# Reviewing antibody Fv mutations against LptC

The target is the LPS export ABC transporter periplasmic protein LptC: MREAEHVEMFYSEAQVVKVKMLADLVYEFQNGDREFPKGIYLEFFDETGNLSSTLRANHAYYFKNEDQWRARGKVEVINLAKNEQLNTEELFWRPTKEEIHTESFVTIRMQNEVIYGEGLEAKQDMSSYTIKKPQGEFTIEENETPR

The starting Fv, numbered sequentially along each chain: VH: EVQLVQSGPELKKPGASVKVSCKASGYIFRAFSINWVRQAPGQGLEWMGWINLFIGQPTYADDFKGRFVFSLDTSVSTAYLQISSLKAEDTAVYYCEREFFEDNWGQGTLVTVSS VL: DIQVTQSPSSLSASVGDRVTITCITSTDSKDDLNWYQQKPGKVPKLLISGAYYLEPGVPSRFSGSGSGTDFTLTISSLQPEDVATYYCLQDSDPGDTFGQGTKVEIK

Modelled complex:
Amino acid sequence: MREAEHVEMFYSEAQVVKVKMLADLVYEFQNGDREFPKGIYLEFFDETGNLSSTLRANHAYYFKNEDQWRARGKVEVINLAKNEQLNTEELFWRPTKEEIHTESFVTIRMQNEVIYGEGLEAKQDMSSYTIKKPQGEFTIEENETPR
Amino acid sequence: EVQLVQSGPELKKPGASVKVSCKASGYIFRAFSINWVRQAPGQGLEWMGWINLFIGQPTYADDFKGRFVFSLDTSVSTAYLQISSLKAEDTAVYYCEREFFEDNWGQGTLVTVSS
Amino acid sequence: DIQVTQSPSSLSASVGDRVTITCITSTDSKDDLNWYQQKPGKVPKLLISGAYYLEPGVPSRFSGSGSGTDFTLTISSLQPEDVATYYCLQDSDPGDTFGQGTKVEIK
Repeated sequence: MREAEHVEMFYSEAQVVKVKMLADLVYEFQNGDREFPKGIYLEFFDETGNLSSTLRANHAYYFKNEDQWRARGKVEVINLAKNEQLNTEELFWRPTKEEIHTESFVTIRMQNEVIYGEGLEAKQDMSSYTIKKPQGEFTIEENETPR
Repeated sequence: EVQLVQSGPELKKPGASVKVSCKASGYIFRAFSINWVRQAPGQGLEWMGWINLFIGQPTYADDFKGRFVFSLDTSVSTAYLQISSLKAEDTAVYYCEREFFEDNWGQGTLVTVSS
Repeated sequence: DIQVTQSPSSLSASVGDRVTITCITSTDSKDDLNWYQQKPGKVPKLLISGAYYLEPGVPSRFSGSGSGTDFTLTISSLQPEDVATYYCLQDSDPGDTFGQGTKVEIK
């Protein structure tokens, strides 16, 4: 197991930064898995290099064999263009598909509306999403907050 | 590095209002949430809630729903706590604290409510 | 509502003593449990995040242990500068909850 502190990492395609990651502590295991015990902060950039969305969580784990990330604890995804915010307890991220999903309870806050449900599938920037089991009532002019 | 600077102490009468400011400086785009924490004299810390700096959507702890309002002005990187209909039990130091990676606390703002 | 019960509420010990403070949460914290130190007249300072991880500049005599609902802060050898009130915080959705604090004094 190797340890790194105050890590800043970039993922780029065709010389354009697509993802920036910050973490205060990273453990890397012999099998290539990584653990982020003090959390992660991600910035996702669009094709023009502008910040499009962010993700933060209290803990993360990278599963090398699945090429999949698990974010856990106060997971928050913000789409900056829409001013929309997803909150959940646990979220899985597949970078190569640019997709996120969870089976946990989710809350999505929009300008005039709050949506709740169990489970979500979405693009990583929240440009589109589907709540698997919508919970409670939705109105055009009313937000509901079951919590 | 982020610094949080709060407004100065306030002396108010019951029934008045107060607005505490918390100005963030330094590397602002990494500060996504500001927490508000209350400490009454000789008492422990109480989490009041938080506000996201990008969307301005506040979350309040149950005991702080009502007379306590979080807001922000993103043009000057400043979060605000407003307390209306002040009561004697609102006498406390109010802290703002930046969540995430770096532990940064404002210096605290003493609000004293007395007749 | 999440409840966080911290014990003892106060303690008095001699320089060099081992001090332990416990924090019990009403729900599984999933190790999202922080410890803060507040010296008299000062703002709080984060000592330990994620139940176990010392913050930069925190002396190694401080350690965190536990899991699930039961957590402990240990000061292996109490020093005069450790006179403070210590708080645990469960940092979980939908919000945070502080323990009531433990005041540590030197005899």

All structures and binding outcomes here are predicted, not measured.

## Heavy F to P at position 32; light K to Y at 30 and D to S at 93

This variant is predicted to boost binding and becomes the running best. In CDR-L3, light D93 only grazes the target, whereas serine makes a backbone hydrogen bond to target E89. Removing an acid beside another acid plausibly helps, though the mutations are not tested separately. Light Y30 keeps the lysine's packing on target R72 but loses its salt bridge to E89, and heavy P32 gives up the contact with target Y41.

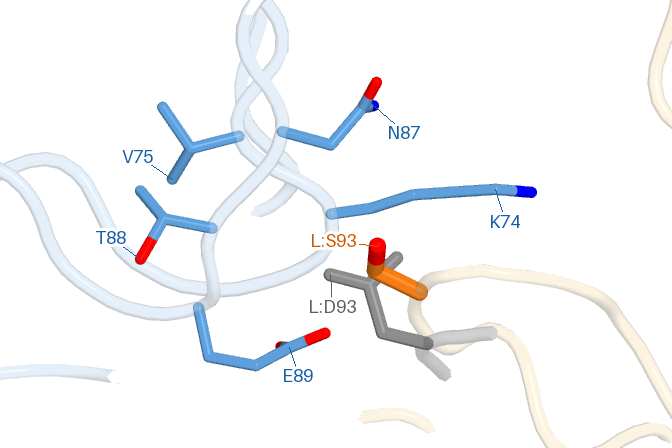
Light D to S at position 93 near target K74, T88 and E89, with the old side chain gray, the new orange and the target blue. Only one of the repeated predictions is pictured each time, with dashes for its possible hydrogen bonds; the description keeps to bonds found in a majority of the models.

## Heavy E to Y at position 99 and F to Q at 101; light S to G at 92

The variant comes out far behind in the prediction. In the running best, heavy F101 of CDR-H3 lies against target L22, A23, D24 and Y41, while heavy E99 and light S92 make only glancing contact. Trading that ring for a polar amide is a likely cost, but the variant cannot be placed reliably enough to check.

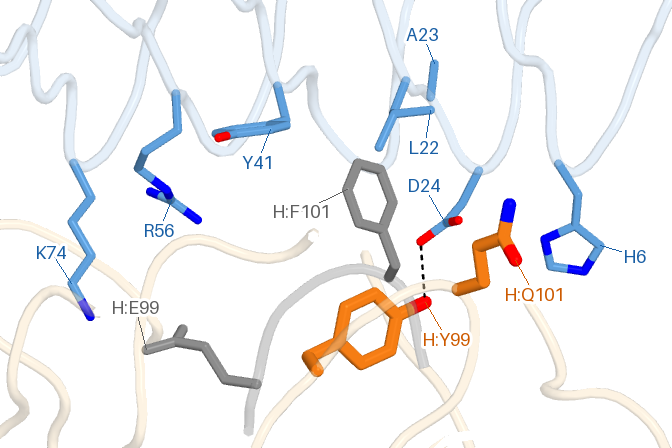
Heavy F to Q at position 101 and E to Y at 99, near target L22, Y41 and R56.

## Heavy F to I at position 101; light D to S at 31 and D to K at 96

These mutations are predicted to diminish binding sharply. Heavy I101 merely brushes target D24, leaving the ring's patch uncovered. In CDR-L3, light K96 replaces a salt bridge to target K74 with a neighboring positive charge. Either change could hurt; light position 31 has no stable contact before or after.

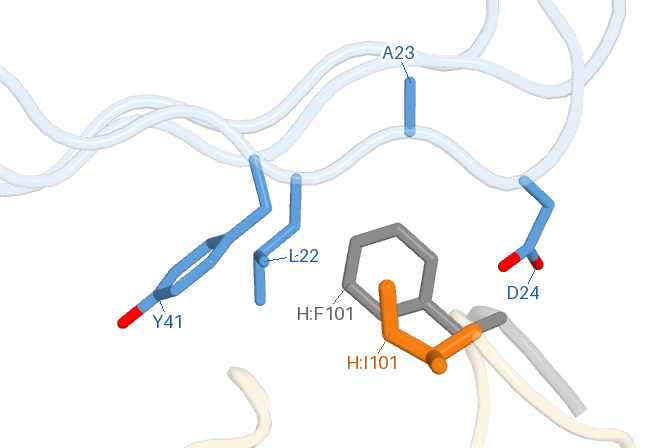
Heavy F to I at position 101, near target L22, A23, D24 and Y41.

## Heavy A to W at position 31; light P to Y at 56 and D to W at 91

The result is a poorer predicted binder. Light W91 rests on target N58 but forfeits the aspartate's backbone hydrogen bond there and its salt bridge to target K74, suggesting that bulk cannot replace charge pairing. Neither heavy W31 nor light Y56 finds a lasting contact.

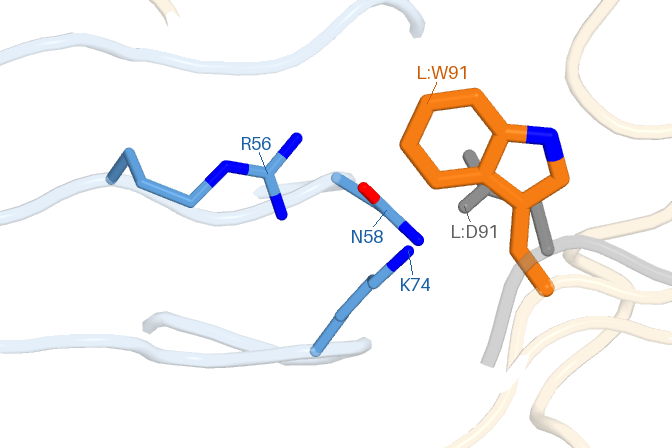
Light D to W at position 91, near target R56, N58 and K74.

## Heavy F to Y at position 101; light Y to R at 53 and E to Q at 55

This combination underperforms badly in silico. Besides adding a hydroxyl to heavy F101, it strips CDR-L2 of the ring that covers target L25, Y27 and P37 and the acid that pairs with K38. No trustworthy pose emerges, so the new contacts are unknown.

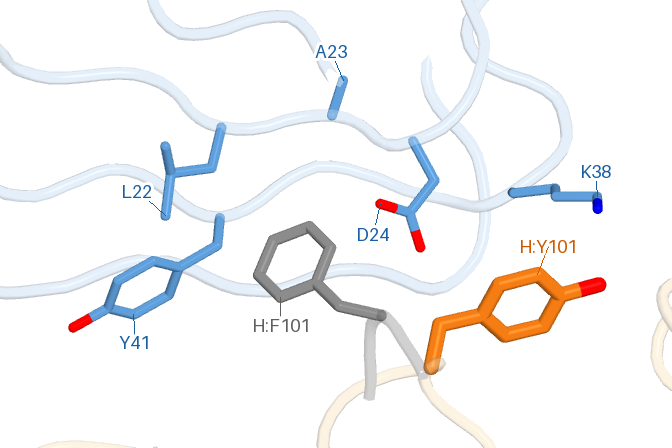
Heavy F to Y at position 101, overlaid on the earlier pose near target L22, D24 and Y41.

## Heavy F to M at position 54; light S to R at 49 and Y to F at 53

Predicted binding is essentially unchanged. In CDR-H2, heavy M54 keeps target T54 and L80 while exchanging Y41 and L51 for I78. Light F53 still covers target L25 and P37, and framework residue light R49 reaches target K38. Conserving hydrophobic character may explain the tolerance.

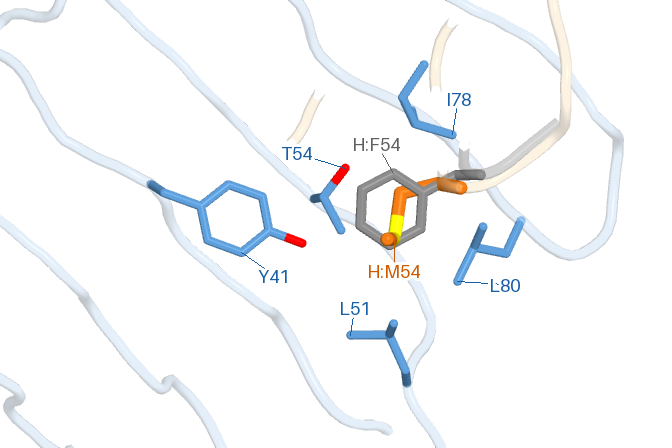
Heavy F to M at position 54, near target T54, I78 and L80.

## Heavy N to V at position 52, F to M at 54 and E to D at 99

The variant comes out about level with the running best. Heavy V52 loses the hydrogen bond to target E76, and heavy M54 retains only target L51 and L80. Heavy D99, however, forms salt bridges to target R56 and K74 that the glutamate lacks. Gains and losses may cancel.

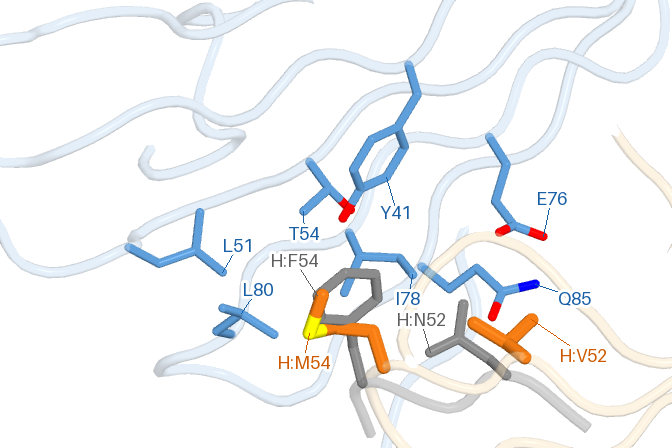
Heavy F to M at position 54 and N to V at 52, near target L51, E76 and L80.

## Heavy R to Y at position 30; light D to N at 32 and E to A at 55

This set is computed to be roughly neutral. The light chain loses salt bridges to target R72 and K38. In exchange, light N32 in CDR-L1 hydrogen-bonds to target N58, and heavy Y30 in CDR-H1 reaches target L22. Those bridges appear dispensable, at least when other contacts form.

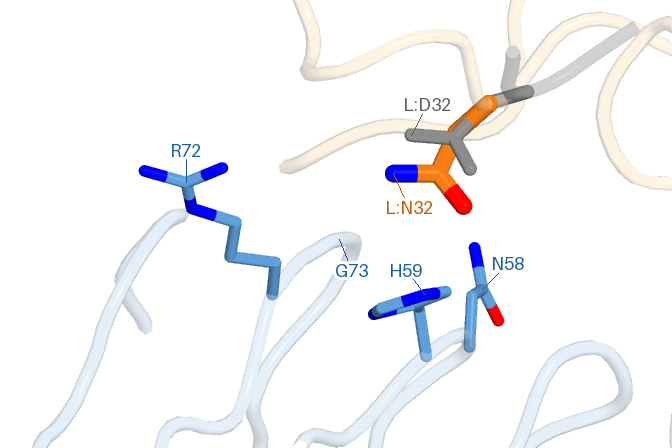
Light D to N at position 32, near target N58, R72 and G73.

## Heavy I to E at position 55; light E to Y at 55 and S to Y at 93

Together these are computed to be strongly unfavorable. Heavy position 55 leaves target I78 and N83 for L80, putting a charge against a hydrophobic side chain. Light Y55 swaps its salt bridge to target K38 for packing, and light Y93 lies against target K74, N87 and E89 without the serine's backbone hydrogen bond. The added packing apparently fails to compensate.

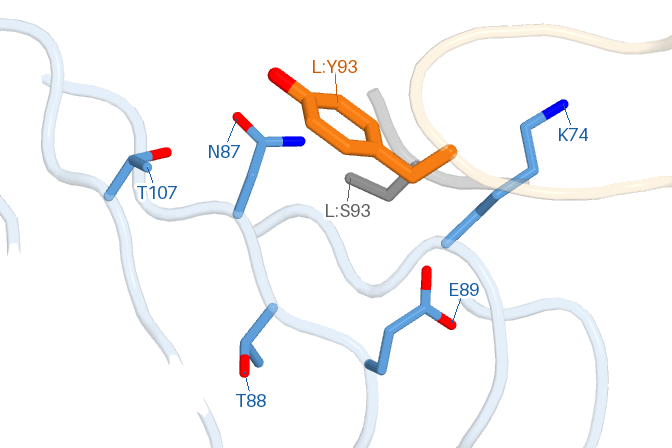
Light S to Y at position 93, near target K74, N87 and E89.

## Heavy E to D at position 99, F to L at 100 and E to S at 102

This CDR-H3 variant outperforms the running best in silico and replaces it. Heavy D99 turns a marginal contact with target R56 into a salt bridge. Heavy L100 stays on target R56 but releases G39, I40 and Y41. Heavy S102, like the glutamate, only skims target D24, but may ease repulsion there. Since heavy D99 also appears in an earlier neutral variant, the bridge alone cannot be credited.

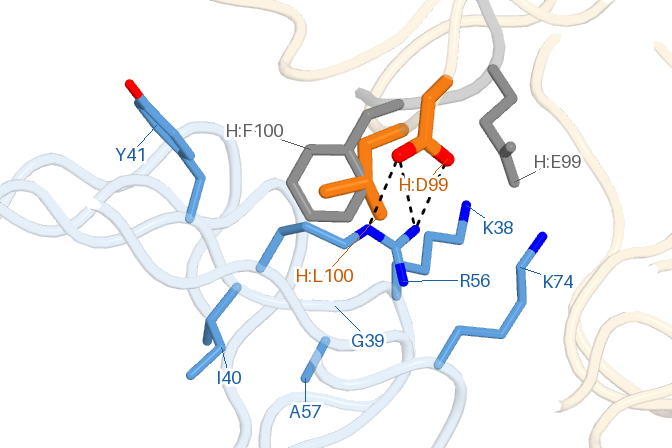
Heavy F to L at position 100 and E to D at 99, near target Y41, R56 and K74.

## Heavy F to Y at position 54 and F to S at 101; light Y to D at 53

Against the new running best, this is a much poorer predicted binder. Heavy Y54 gains hydrogen bonds to target Y41 and E43, but heavy S101 scarcely reaches the target, and light D53 lets go of target L25, Y27 and P37. Losing both aromatic contacts probably outweighs the new bonds.

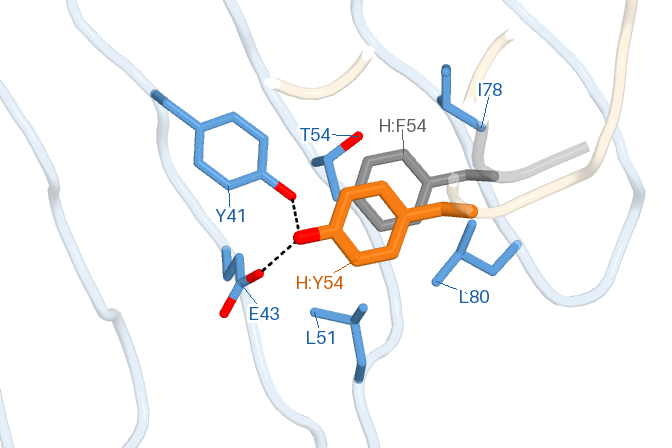
Heavy F to Y at position 54, near target Y41, E43 and L51.

## Heavy A to Y at position 31 and Q to K at 57; light E to N at 55

The mutations are predicted to diminish binding. Heavy Q57 in CDR-H2 lies against target Q85 and R109, and lysine puts a probably repulsive charge beside that arginine. Light N55 holds target K38 by a hydrogen bond instead of a salt bridge, and light D32 loses its bridge to target R72. Heavy Y31 gains target L22, seemingly too little to offset this.

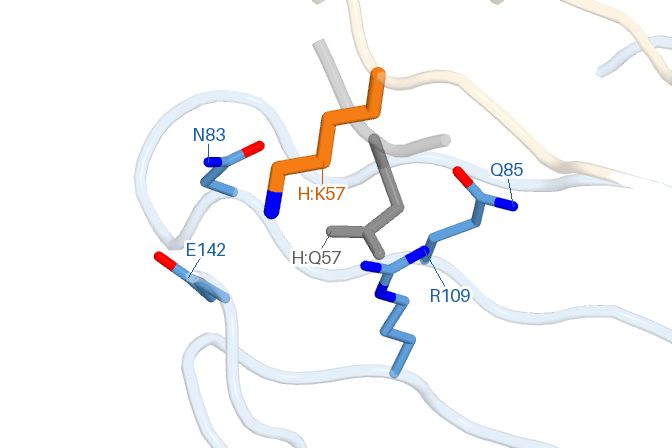
Heavy Q to K at position 57, near target Q85 and R109.

## Heavy W to Y at position 50 and T to Q at 59; light S to Y at 49

The prediction hardly moves. Heavy Y50 in CDR-H2 trades packing on target R56 and K74 for hydrogen bonds to E76 and Q85, while heavy N52 loses its own bond to target E76. Heavy Q59 reaches target R109, and light Y49 meets target P37 and K38. The exchange looks even.

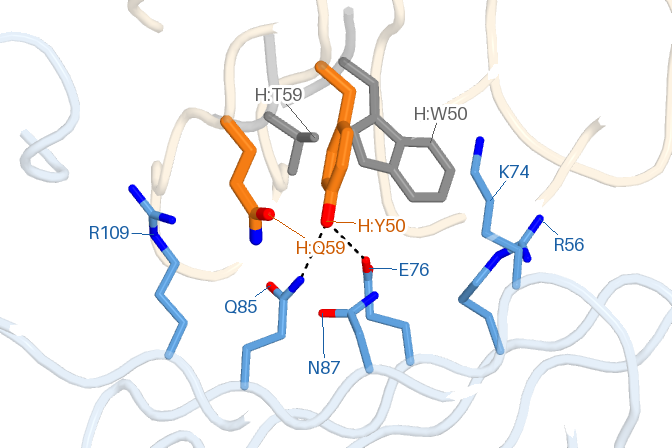
Heavy W to Y at position 50 and T to Q at 59, near target E76, Q85 and R109.

## Heavy F to Y at position 29 and P to D at 32; light S to P at 92

This variant comes out behind in the prediction. In the running best, heavy P32 of CDR-H1 now sits on target Y41 and R56; aspartate holds neither. Heavy Y29 gains target L22 and Y41, while light P92 stays peripheral. The pose shifts and heavy W50 and N52 lose contacts, which obscures each mutation's role.

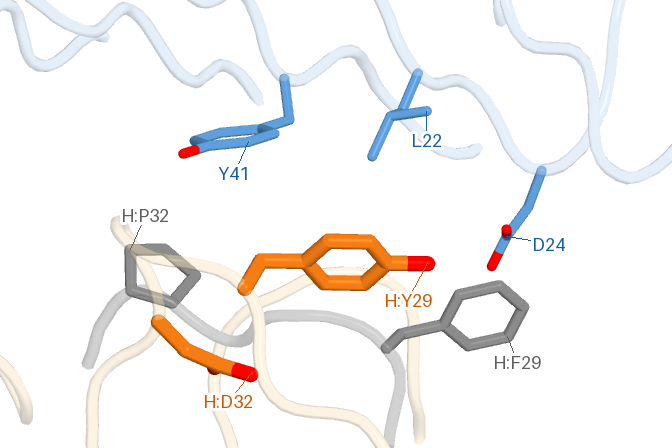
Heavy F to Y at position 29 and P to D at 32, near target L22, D24 and Y41, with the old binder overlaid on the new pose.

## Heavy F to Y at position 101; light S to R at 49 and Y to G at 53

The set is computed to be unfavorable. Heavy Y101 retains only target D24, losing L22, A23, I40 and Y41, perhaps because its hydroxyl suits that largely nonpolar patch poorly. Light G53 has no side chain to cover target L25, Y27 and P37, although light R49 again reaches target K38.

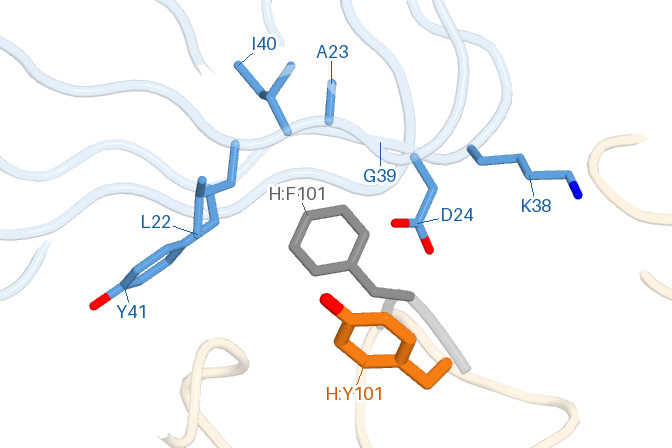
Heavy F to Y at position 101, near target L22, D24, I40 and Y41.

## Heavy F to Y at position 101; light D to W at 32 and D to E at 91

The variant underperforms in silico. Heavy Y101 again misses the nonpolar patch, touching target D24 and K38. Light W32 spreads over target N58, H59, R72 and G73 but loses the bridge to R72. Light E91 hydrogen-bonds to target N58 yet no longer forms a salt bridge with K74, so side-chain length may matter alongside charge.

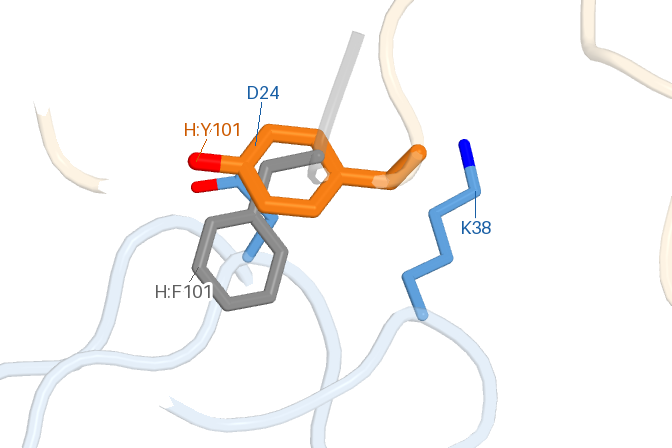
Heavy F to Y at position 101, near target D24 and K38, with the old binder overlaid on the new pose.

## The resulting design and what the predictions favor

The overall best carries heavy P32, D99, L100 and S102 with light Y30 and S93. It is a far better predicted binder than the start, with moderate confidence in the modelled interface.

Its sequence: VH: EVQLVQSGPELKKPGASVKVSCKASGYIFRAPSINWVRQAPGQGLEWMGWINLFIGQPTYADDFKGRFVFSLDTSVSTAYLQISSLKAEDTAVYYCERDLFSDNWGQGTLVTVSS VL: DIQVTQSPSSLSASVGDRVTITCITSTDSYDDLNWYQQKPGKVPKLLISGAYYLEPGVPSRFSGSGSGTDFTLTISSLQPEDVATYYCLQDSSPGDTFGQGTKVEIK

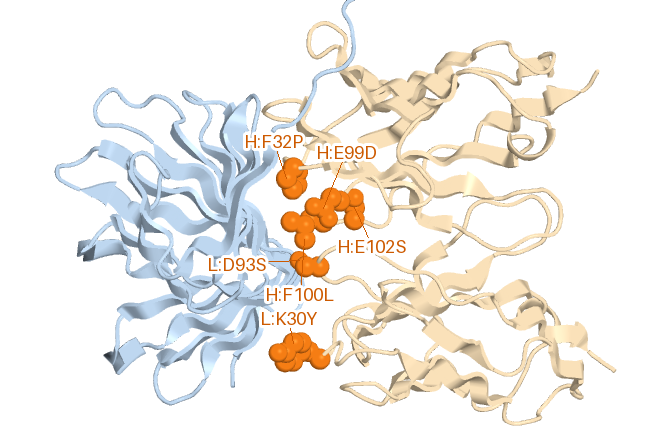
The final complex, with the target pale blue, the binder pale orange and mutated side chains as orange spheres.

The predictions most consistently favor phenylalanine at heavy position 101, over the target patch around L22, I40 and Y41. Every variant replacing it falls behind, even with tyrosine, although each also carries other mutations. Hydrophobic residues suit heavy positions 54 and 55 near target I78 and L80, and an aromatic ring suits light position 53, though it is only ever removed together with heavy F101.

The target's basic center favors short acids: heavy D99 opposite target R56, and light D91 and D96 opposite target K74. Small neutral residues fit beside its acids, with light S93 at target E89 and heavy S102 near target D24. The salt bridges from light D32 and E55 look more negotiable. The predictions argue against positive charge beside target K74 or R109, acids on the hydrophobic patches, and bulky rings at light positions 91 and 93.